The target was a type-4 uracil-DNA glycosylase, a repair enzyme that removes uracil from DNA. The site comprised one face of a helix and the strands and loops beside it, a surface on which acidic side chains lay among small nonpolar ones.

Target sequence: MERTDGIDVVECERCPALVDCRSRIVNGHGPVDADVALVGEAPGANEDREGRPFVGRSGDVLDEALGAAGIPRETVRIINCVRCRPPDNRDPHEEELANCRPYLDAEVDAVDPEALVTLGKVPAEHLLDRSVGVTDEAGEVYDARIAGAPRRVVVSVHPAATLYDPSQREALDRALERAADLAGESESGQSRLGEF

Starting binder, a nanobody: EVQLVESGGGLVQPGGSLRLSCAASGFTFEDNYMSWVRQAPGKGLEWIGRILRVGFPLYNPSLKSLVTISRDNSKNTLYLQMNSLRAEDTATYYCATTSKKRGRPLDYDYWGQGTTVTVSS

This is the structural model for those sequences.
């Protein structure tokens, strides 16, 4: 049985392993009118406990990188491909990604951002529907039809990658700077819902 | 030219159900959010909800249990299903849309002429 409040999921039992593991459903966070949306993979232990995405150590790295790019965290929407913590923080299975995709699509459609930044391999491959070498492709911008509209997707590494490989910080920084540039290019001309 | 034409209104008994339709033309229906708004006699406009391009509906919390919004992009048609109707649901029902990216409730560029629903014994 599924229940929502706006774009927030309140009740969902579509993914048995995730339901058994999670303490709560972790919905997206940030402004619903954000120009930049960041798409992660899944909640970790801290996110599951606090009910917000990216609040653990990788969230601290993300905060530092957003600051360096001139993007206040409170101005971005932060979401995940699945909203429930997987056992042992494993990657979500394809079925789990598919079960949760309608909620991701509704959130992306509602926010309607100028740029989507994929944080890591799972979100990049899920949204671009192909294999992605996130280190090699970091900072690249791809056009894709996502959630009912053409979108610009910026590929990034996951912030956690920088905790064990500091050279990955440059890839994260590059992606966030590109997202800021894309949002700035659109700011002087107000976008419309659909063309008339 | 943009045209929105509501239909399906009429007289219905309390506890009854009714499905309203909104036929849309003159724009790319599938690329736009679509909304329902109502106005009871002598009252202001009340936002019912909107439906996203992906077909996900968002509702006024006070009306969520009473209504279902859906769309059929192949027919350029928006629907409003109402159940367990009460006398206070008597109103003129409008579909609406906007060319603005982040359309706020009631801030719409295009409105239909409305269809009247009367809930009475």
């Amino acid at each position: 049985m599924e229940r929502t409040d706006g774009i927030d999921v309140v009740e969902c039992e579509r993914c048995p392993a995730l339901v058994d593991c999670r303490s709560r459903i972790v919905n997206g966070h940030g402004p619903v009118d954000a120009d930049v949306a960041l798409v992660g993979e899944a909640p970790g232990a801290n996110e599951d406990r606090e009910g917000r995405p990216f609040v653990g150590r990788s969230g601290d790295v993300l905060d530092e990188a957003l600051g360096a790019a001139g993007i206040p965290r409170e101005t971005v929407r932060i979401i995940n491909c699945v909203r429930c913590r997987p056992p042992d923080n494993r990657d979500p299975h394809e079925e789990e990604l598919a079960n949760c995709r309608p909620y991701l699509d509704a959130e992306v459609d509602a926010v309607d951002p100028e740029a989507l930044v994929t944080l890591g391999k799972v979100p990049a491959e899920h949204l671009l529907d192909r294999s992605v070498g996130v280190t090699d492709e970091a900072g690249e911008v791809y056009d894709a039809r996502i959630a009912g509209a053409p979108r610009r997707v910026v590929v990034s590494v996951h912030p956690a990658a920088t905790l064990y490989d500091p050279s990955q910080r440059e890839a994260l920084d590059r992606a966030l700077e590109r997202a800021a540039d894309l949002a700035g290019e659109s700011e002087s001309g107000q976008s419309r819902l659909g063309e008339f | 030219e943009v045209q929105l034409v509501e239909s399906g209104g009429g007289l219905v008994q309390p506890g009854g159900s009714l499905r309203l339709s909104c036929a849309a033309s003159g724009f790319t229906f599938e690329d736009n959010y679509m909304s329902w708004v109502r106005q009871a006699p002598g009252k202001g406009l009340e936002w019912i909800g909107r439906i996203l391009r992906v077909g996900f509906p968002l509702y006024n919390p006070s009306l969520k249990s009473l209504v279902t919004i859906s769309r059929d992009n192949s027919k350029n048609t928006l629907y409003l299903q109402m159940n367990s109707l009460r006398a206070e649901d008597t109103a003129t029902y409008y579909c609406a849309t906007t060319s603005k990216k982040r359309g706020r409730p009631l801030d719409y560029d295009y409105w239909g002429q409305g269809t009247t629903v009367t809930v009475s014994s």

All structures and effects on binding described here were computed, and none was tested experimentally. Residues are numbered sequentially along each chain, without an antibody numbering scheme. Each step edited the best design so far, called the reference, and was compared with it.

Step 1 made the edit Y108F in CDR3, the nanobody's third binding loop, where Tyr108 had no lasting contact with the target. By the model, the variant was more likely to bind, and it became the reference. Phe108 made no lasting contact either, so the contacts did not explain the benefit of removing the hydroxyl group.

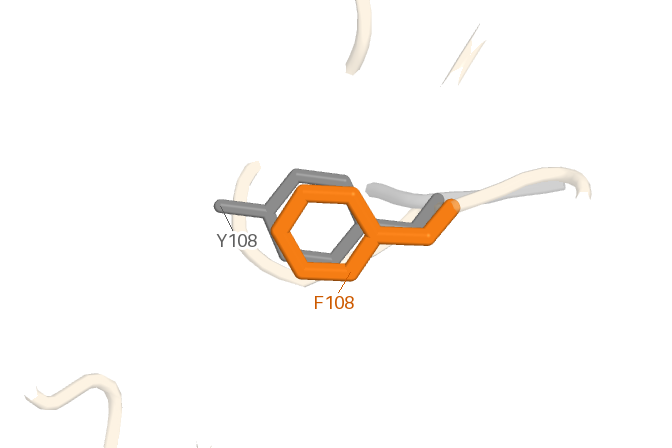
The Y108F edit, with no target residue near enough to draw; close-ups show the old side chain in gray, the new one in orange and target residues in blue. In every panel, a dashed line is a polar contact in that particular model; only those that persist from model to model count as bonds in the text.

Step 2, L52N, changed a CDR2 leucine that rested against Ala106, Asp109 and Ala110 of the target helix. The model rated this variant far less likely to bind, and the edit was dropped. No reliable binding arrangement emerged. Asparagine is close to leucine in size, so its polar amide was probably a poor match for the alanine methyl groups.

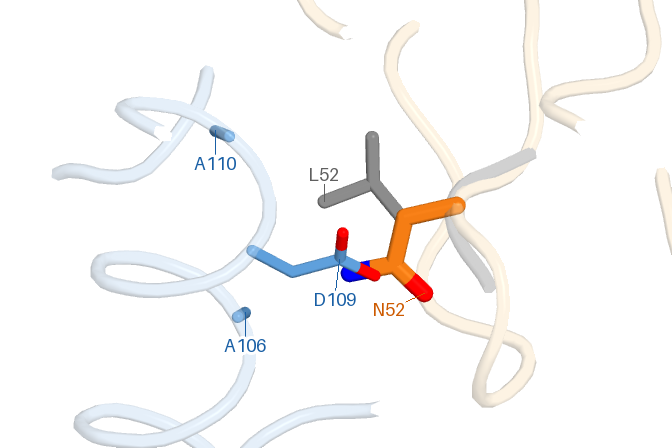
L52N beside target Ala106, Asp109 and Ala110.

Step 3 combined S99R and K101R in CDR3. Ser99 had touched target Phe196, while Lys101 had lain against target Asp112, hydrogen-bonded to its backbone and formed a salt bridge with target Glu114. The predicted likelihood of binding was about the same, and the reference stood. Both arginines kept similar contacts, and Arg101 also reached target Asp35 and Arg192 and paired with the charge of Asp112. Added salt bridges thus brought no evident net gain.

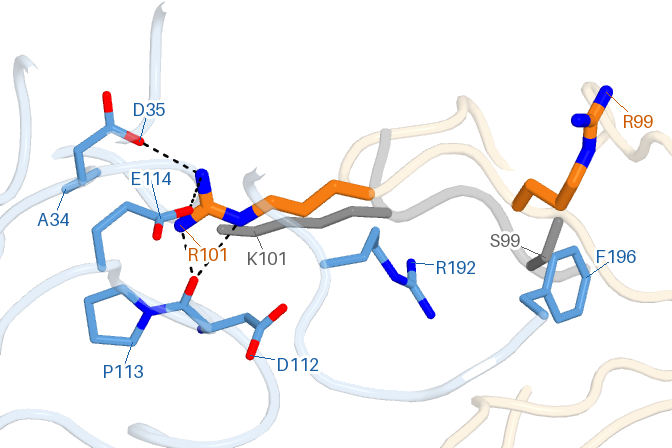
S99R and K101R with target Asp35, Asp112, Glu114, Arg192 and Phe196.

Step 4 paired L52W, at the leucine on the target helix, with R102F, at an arginine that touched target Asp33 and hydrogen-bonded to its backbone. Binding became far less likely in the model, and neither edit was kept. The nanobody could not be placed with confidence. Tryptophan may have crowded the helix, and phenylalanine could not donate arginine's hydrogen bond, but the effects were not separable.

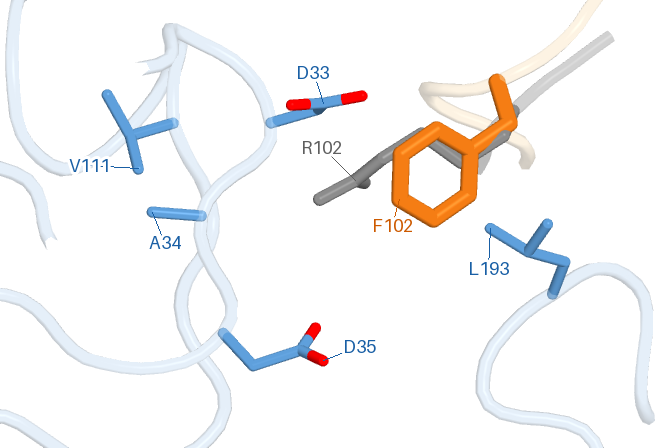
R102F with target Asp33, Ala34, Asp35, Val111 and Leu193.

In step 5, D31H replaced a CDR1 aspartate that formed a salt bridge with target Arg145. The variant was predicted to be far less likely to bind and was set aside. Its position on the target was uncertain. Histidine cannot supply a negative charge, which suggested that this ion pair mattered even on a largely acidic site.

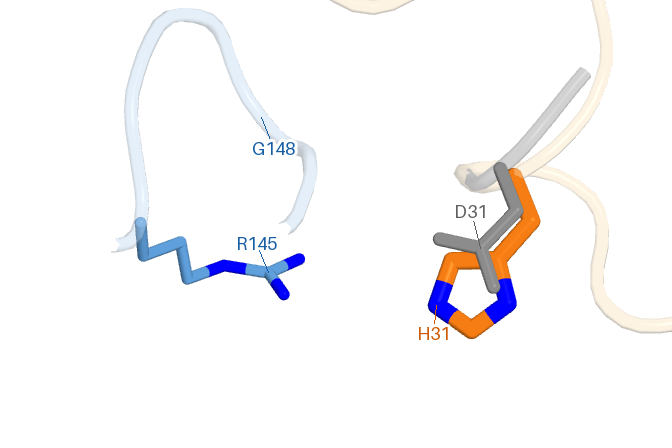
D31H near target Arg145 and Gly148.

Step 6 introduced Y33W and S99R. The binder's Tyr33 had leaned on target Asp109 and hydrogen-bonded to its backbone, and Ser99 had touched target Phe196. The model found the pair more likely to bind, and both edits entered the reference. In a shifted pose, Trp33 hydrogen-bonded to target Asp109 and lay against it, Ala110, Asp112 and Arg192. Binder Arg99 had no steady partner, and Arg102 no longer rested on target Asp33. The broader indole ring offered a plausible explanation, although Y33W was not tested alone.

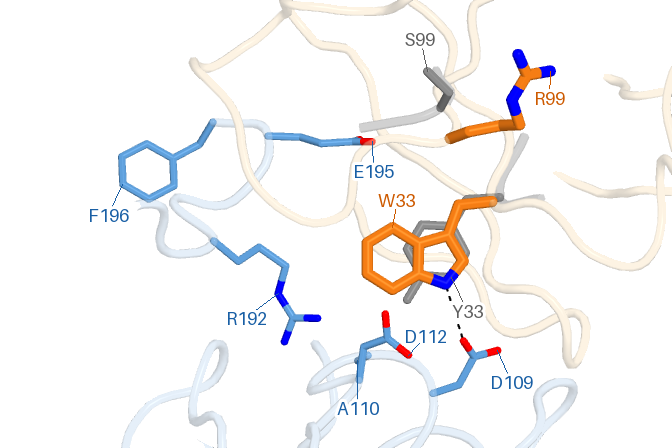
Y33W and S99R with target Asp109, Ala110, Asp112, Arg192 and Phe196.

Step 7 applied G103R and P105G to CDR3. Gly103 had only grazed target Ser191 and Leu193, as Pro105 had target Gly194 and Glu195. Binding was about as likely as before, by the model, so the reference was retained. Neither new residue found a steady partner. The pose moved, parting binder Trp33 from target Asp112 and breaking the bond from binder Lys101 to that residue's backbone. The contacts did not explain why these losses were tolerated.

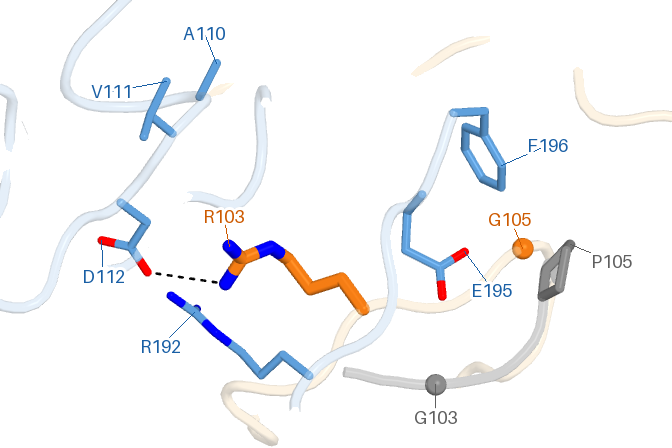
G103R and P105G with target Ala110, Val111, Asp112, Arg192 and Glu195.

Step 8 joined the reversal W33Y to R53K. Trp33 had covered the patch around target Asp109 and Ala110. The binder's Arg53 had formed salt bridges with target Asp109 and Asp112 and touched Gly148 and Ala149, despite the like charge of target Arg151 nearby. This variant was far less likely to bind, according to the model, and was discarded. No dependable pose was found. Because earlier designs had docked with Tyr33, suspicion fell on lysine, which keeps arginine's charge but lacks its broad guanidinium group.

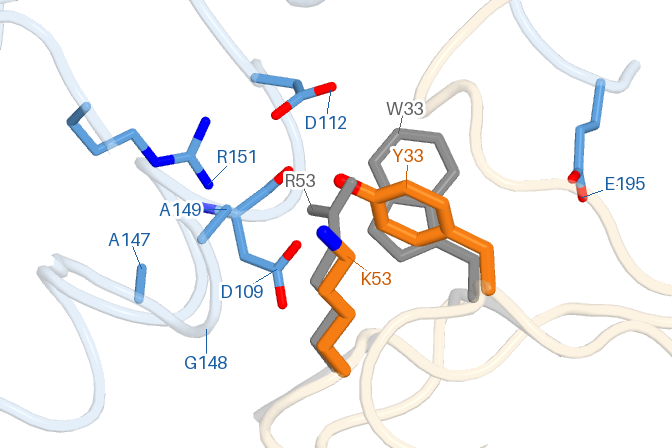
W33Y and R53K with target Asp109, Asp112, Gly148, Ala149 and Arg151.

Step 9 made S35D, at a binder serine without lasting target contact, and R53Q, at the arginine bridging target Asp109 and Asp112. The modelled likelihood of binding fell sharply, leaving the reference unchanged. The complex was poorly defined. Neutral glutamine could not preserve the salt bridges, though the added aspartate might also have disturbed the nanobody.

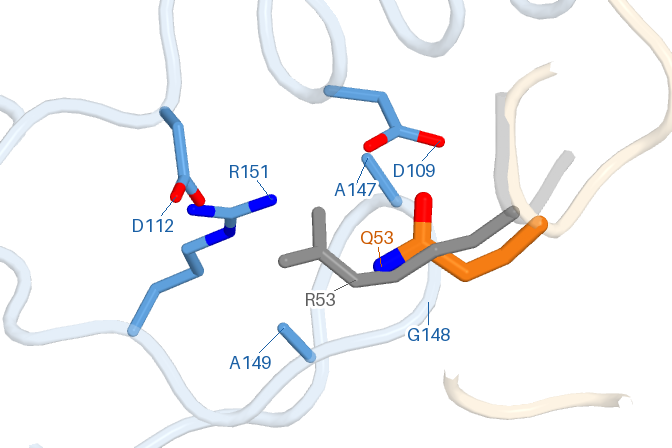
R53Q with target Asp109, Asp112, Gly148, Ala149 and Arg151.

Step 10 combined R99S with G103R. Binder Arg99 had lacked a steady partner, and Gly103 had merely brushed target Ser191 and Leu193. The result was more likely to bind, by the model, and became the reference. The pose shifted, and Arg103 formed salt bridges with target Asp33 and Asp35 and a hydrogen bond to the Asp33 backbone. Binder Lys101 gained hydrogen bonds with target Asp33 and Asp112, while Arg102 lost its salt bridge to target Asp35 and Trp33 its packing against target Asp109. Better pairing with the acidic loop probably helped. Since G103R had brought no gain in step 7, any benefit seemed to depend on its neighbors, here Ser99 and Pro105.

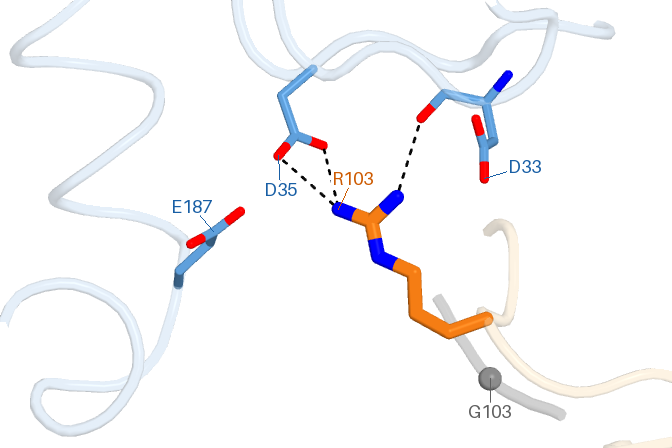
G103R with target Asp33, Asp35 and Glu187.

Step 11, L52D, returned to the leucine lying on target Ala106, Asp109 and Ala110. The model judged binding far less likely, and leucine stayed. The variant had no trustworthy pose, plausibly because a carboxylate would be costly to bury against alanines and would be repelled by target Asp109.

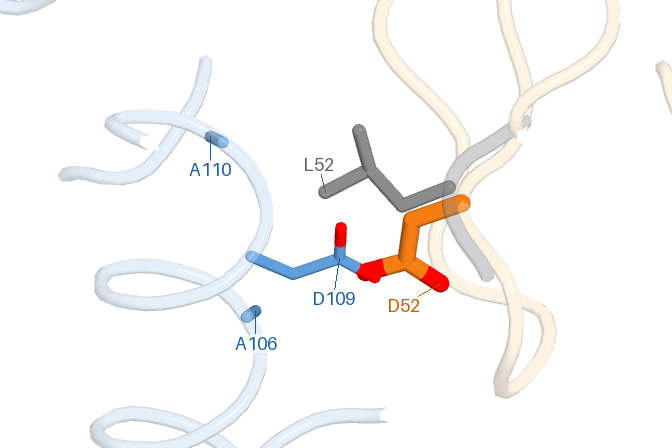
L52D beside target Ala106, Asp109 and Ala110.

Step 12 brought together F56V and R103L. Phe56 in CDR2 had spanned target Thr4, Gly6 and Ala106, and Arg103 had paired with target Asp33 and Asp35. Predicted to be far less likely to bind, the variant was not kept. Val56 reached only Ala106, and Leu103 had no steady partner. As the pose moved, binder Leu52 left target Ala106, and binder Lys64 and Lys101 lost hydrogen bonds to the target backbone. New salt bridges elsewhere apparently could not offset the loss of the ring, the charge or both.

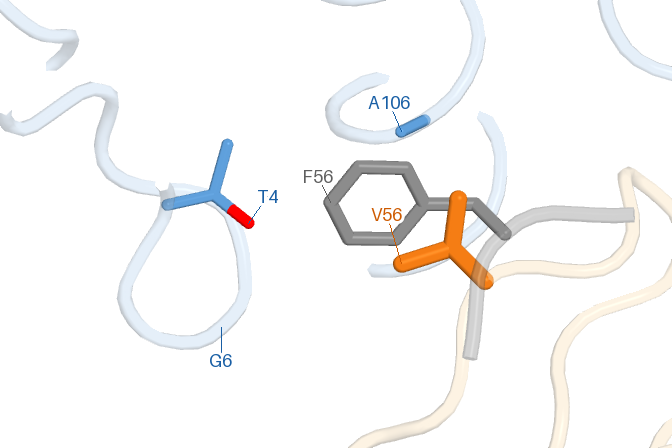
F56V with target Thr4, Gly6 and Ala106.

Step 13 made K100F, at a lysine that skimmed target Asp112, and R103Y, at the arginine on the acidic loop. By the model, the chance of binding dropped steeply, and the reference held. In an altered pose, Phe100 met target Gln190 and Tyr103 made no lasting contact. Binder Lys101 lost its hold on target Asp33 and Ala34 and paired with Glu114. Removing positive charge probably loosened CDR3 from that loop, though neither edit could be blamed alone.

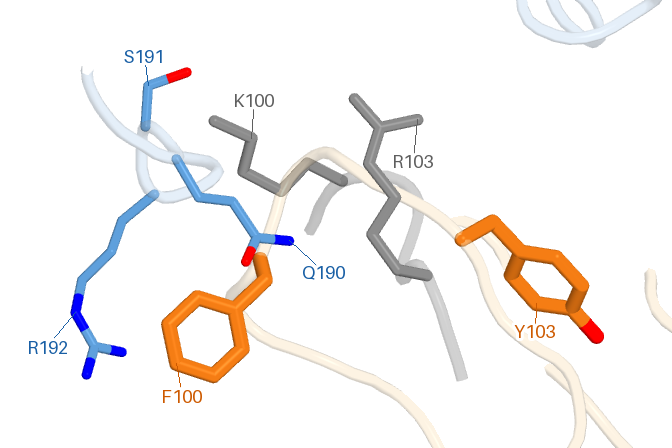
K100F and R103Y with target Gln190, Ser191 and Arg192.

In step 14, S99N altered a binder serine that now had no steady target contact. The variant was less likely to bind in the model, so serine remained. Asn99 also made no lasting contact, but the backbone of binder Lys101 lost its hydrogen bond to target Asp112, suggesting an indirect effect on loop shape.

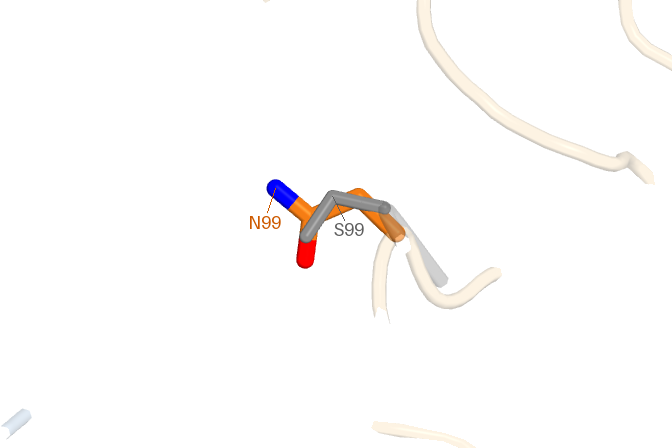
S99N, with no target residue close enough to be drawn.

Step 15 combined L52D and R53M, changing the leucine on the target helix and the arginine paired with target Asp109 and Asp112. The model made this variant far less likely to bind, and it was dropped. No convincing complex formed. L52D alone had already been enough for such a loss, so little could be learned about methionine.

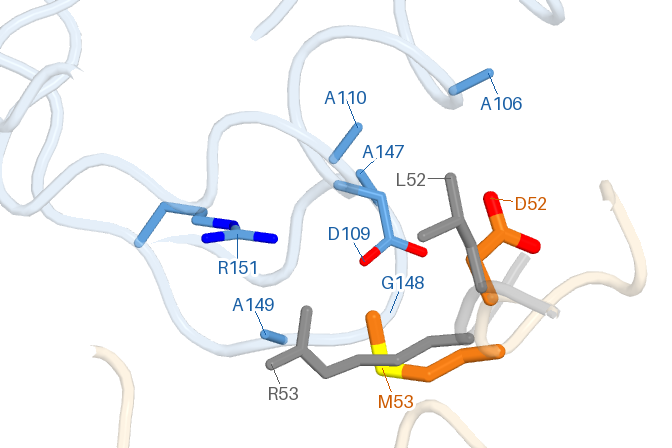
L52D and R53M with target Ala106, Asp109, Ala110, Gly148 and Ala149.

Step 16 introduced W33P and L106F. Binder Trp33 had hydrogen-bonded to target Asp109 and touched Ala110 and Asp112, whereas binder Leu106 had no steady partner. Binding was computed to be far less likely, and both edits were discarded. The pose was unresolved. Proline removed the indole and constrained the backbone, making it the likelier cause, although it was not isolated.

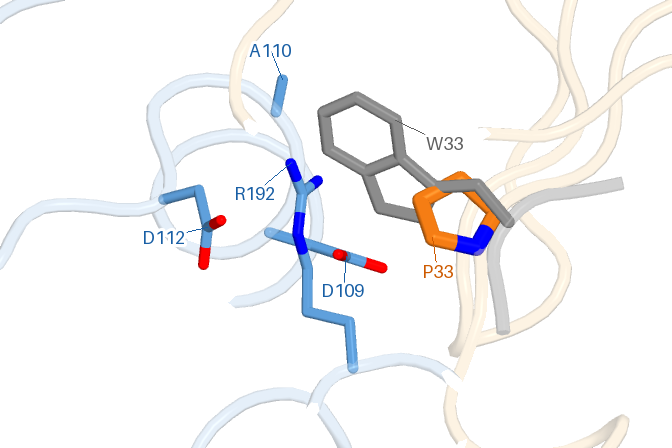
W33P with target Asp109, Ala110, Asp112 and Arg192.

Step 17 paired L52F with R103Y, at the binder's contacts with the helix alanines and the acidic loop, respectively. This design was far less likely to bind, by the model, and was not carried forward. It could not be positioned reliably. Phenylalanine may have fitted the helix poorly, and tyrosine could not replace the salt bridges.

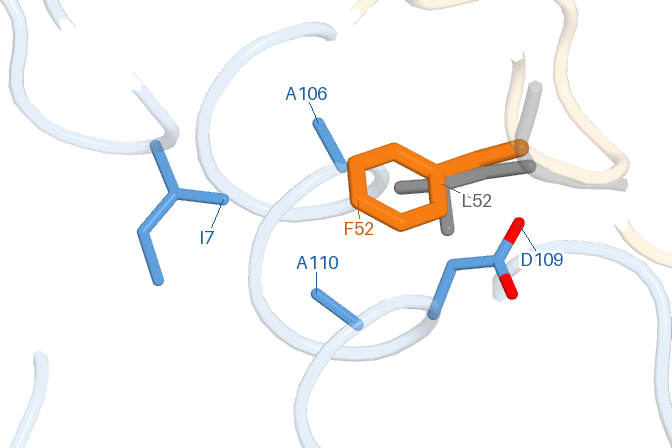
L52F with target Ile7, Ala106, Asp109 and Ala110.

Step 18, F56H, changed the ring lying across target Thr4, Gly6 and Ala106. The model found binding about equally likely, and Phe56 was retained. His56 still touched Thr4 and Ala106 and hydrogen-bonded to the Gly6 backbone. That bond may have offset the loss of the links from binder Lys64 to the target Thr4 backbone and from binder Arg103 to the charge of target Asp33.

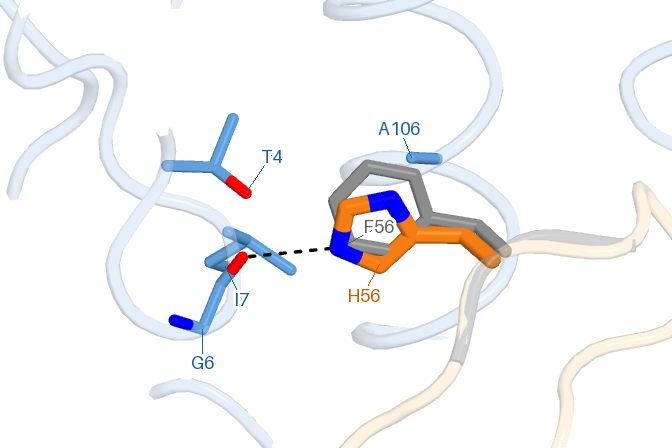
F56H with target Thr4, Gly6, Ile7 and Ala106.

The best design overall was that of step 10, which differed from the start by Y33W, G103R and Y108F. By the model, it was far more likely to bind than the starting nanobody, and its interface was predicted with confidence.

Final sequence: EVQLVESGGGLVQPGGSLRLSCAASGFTFEDNWMSWVRQAPGKGLEWIGRILRVGFPLYNPSLKSLVTISRDNSKNTLYLQMNSLRAEDTATYYCATTSKKRRRPLDFDYWGQGTTVTVSS

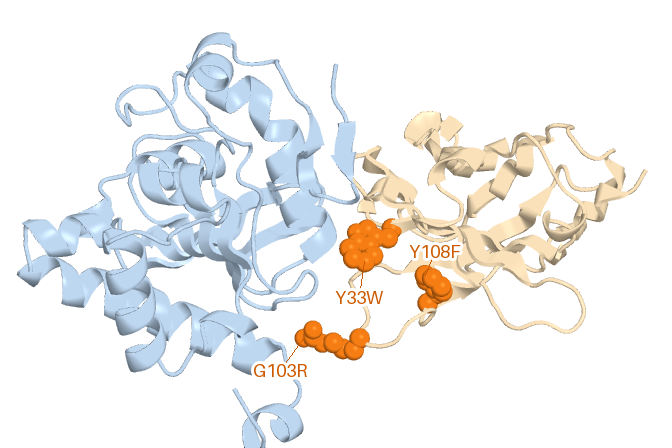
The final complex, with the target in pale blue, the binder in pale orange and the side chains that differ from the start as orange spheres.

The predictions favored a binder that covered the target helix with nonpolar side chains and met the surrounding aspartates with positive ones. On the helix, the binder's Leu52 supplied a medium-sized aliphatic group, accompanied by Val54 and the large, hydrogen-bonding ring of Trp33. Position 56 accepted a flat ring, either phenylalanine or histidine. Binder Arg53 paired with target Asp109 and Asp112, binder Lys101 and Arg103 held the target loop from Asp33 to Asp35, and binder Asp31 supplied the negative charge for target Arg145. Away from direct contact, the model preferred Phe108 to tyrosine and Ser99 to asparagine.

The clearest changes to avoid were a polar or acidic residue at binder position 52 and loss of the acid at 31. Paired edits also argued, less directly, against aromatic bulk at 52, proline at 33, valine at 56, any of the tested replacements for Arg53, and leucine or tyrosine in place of Arg103.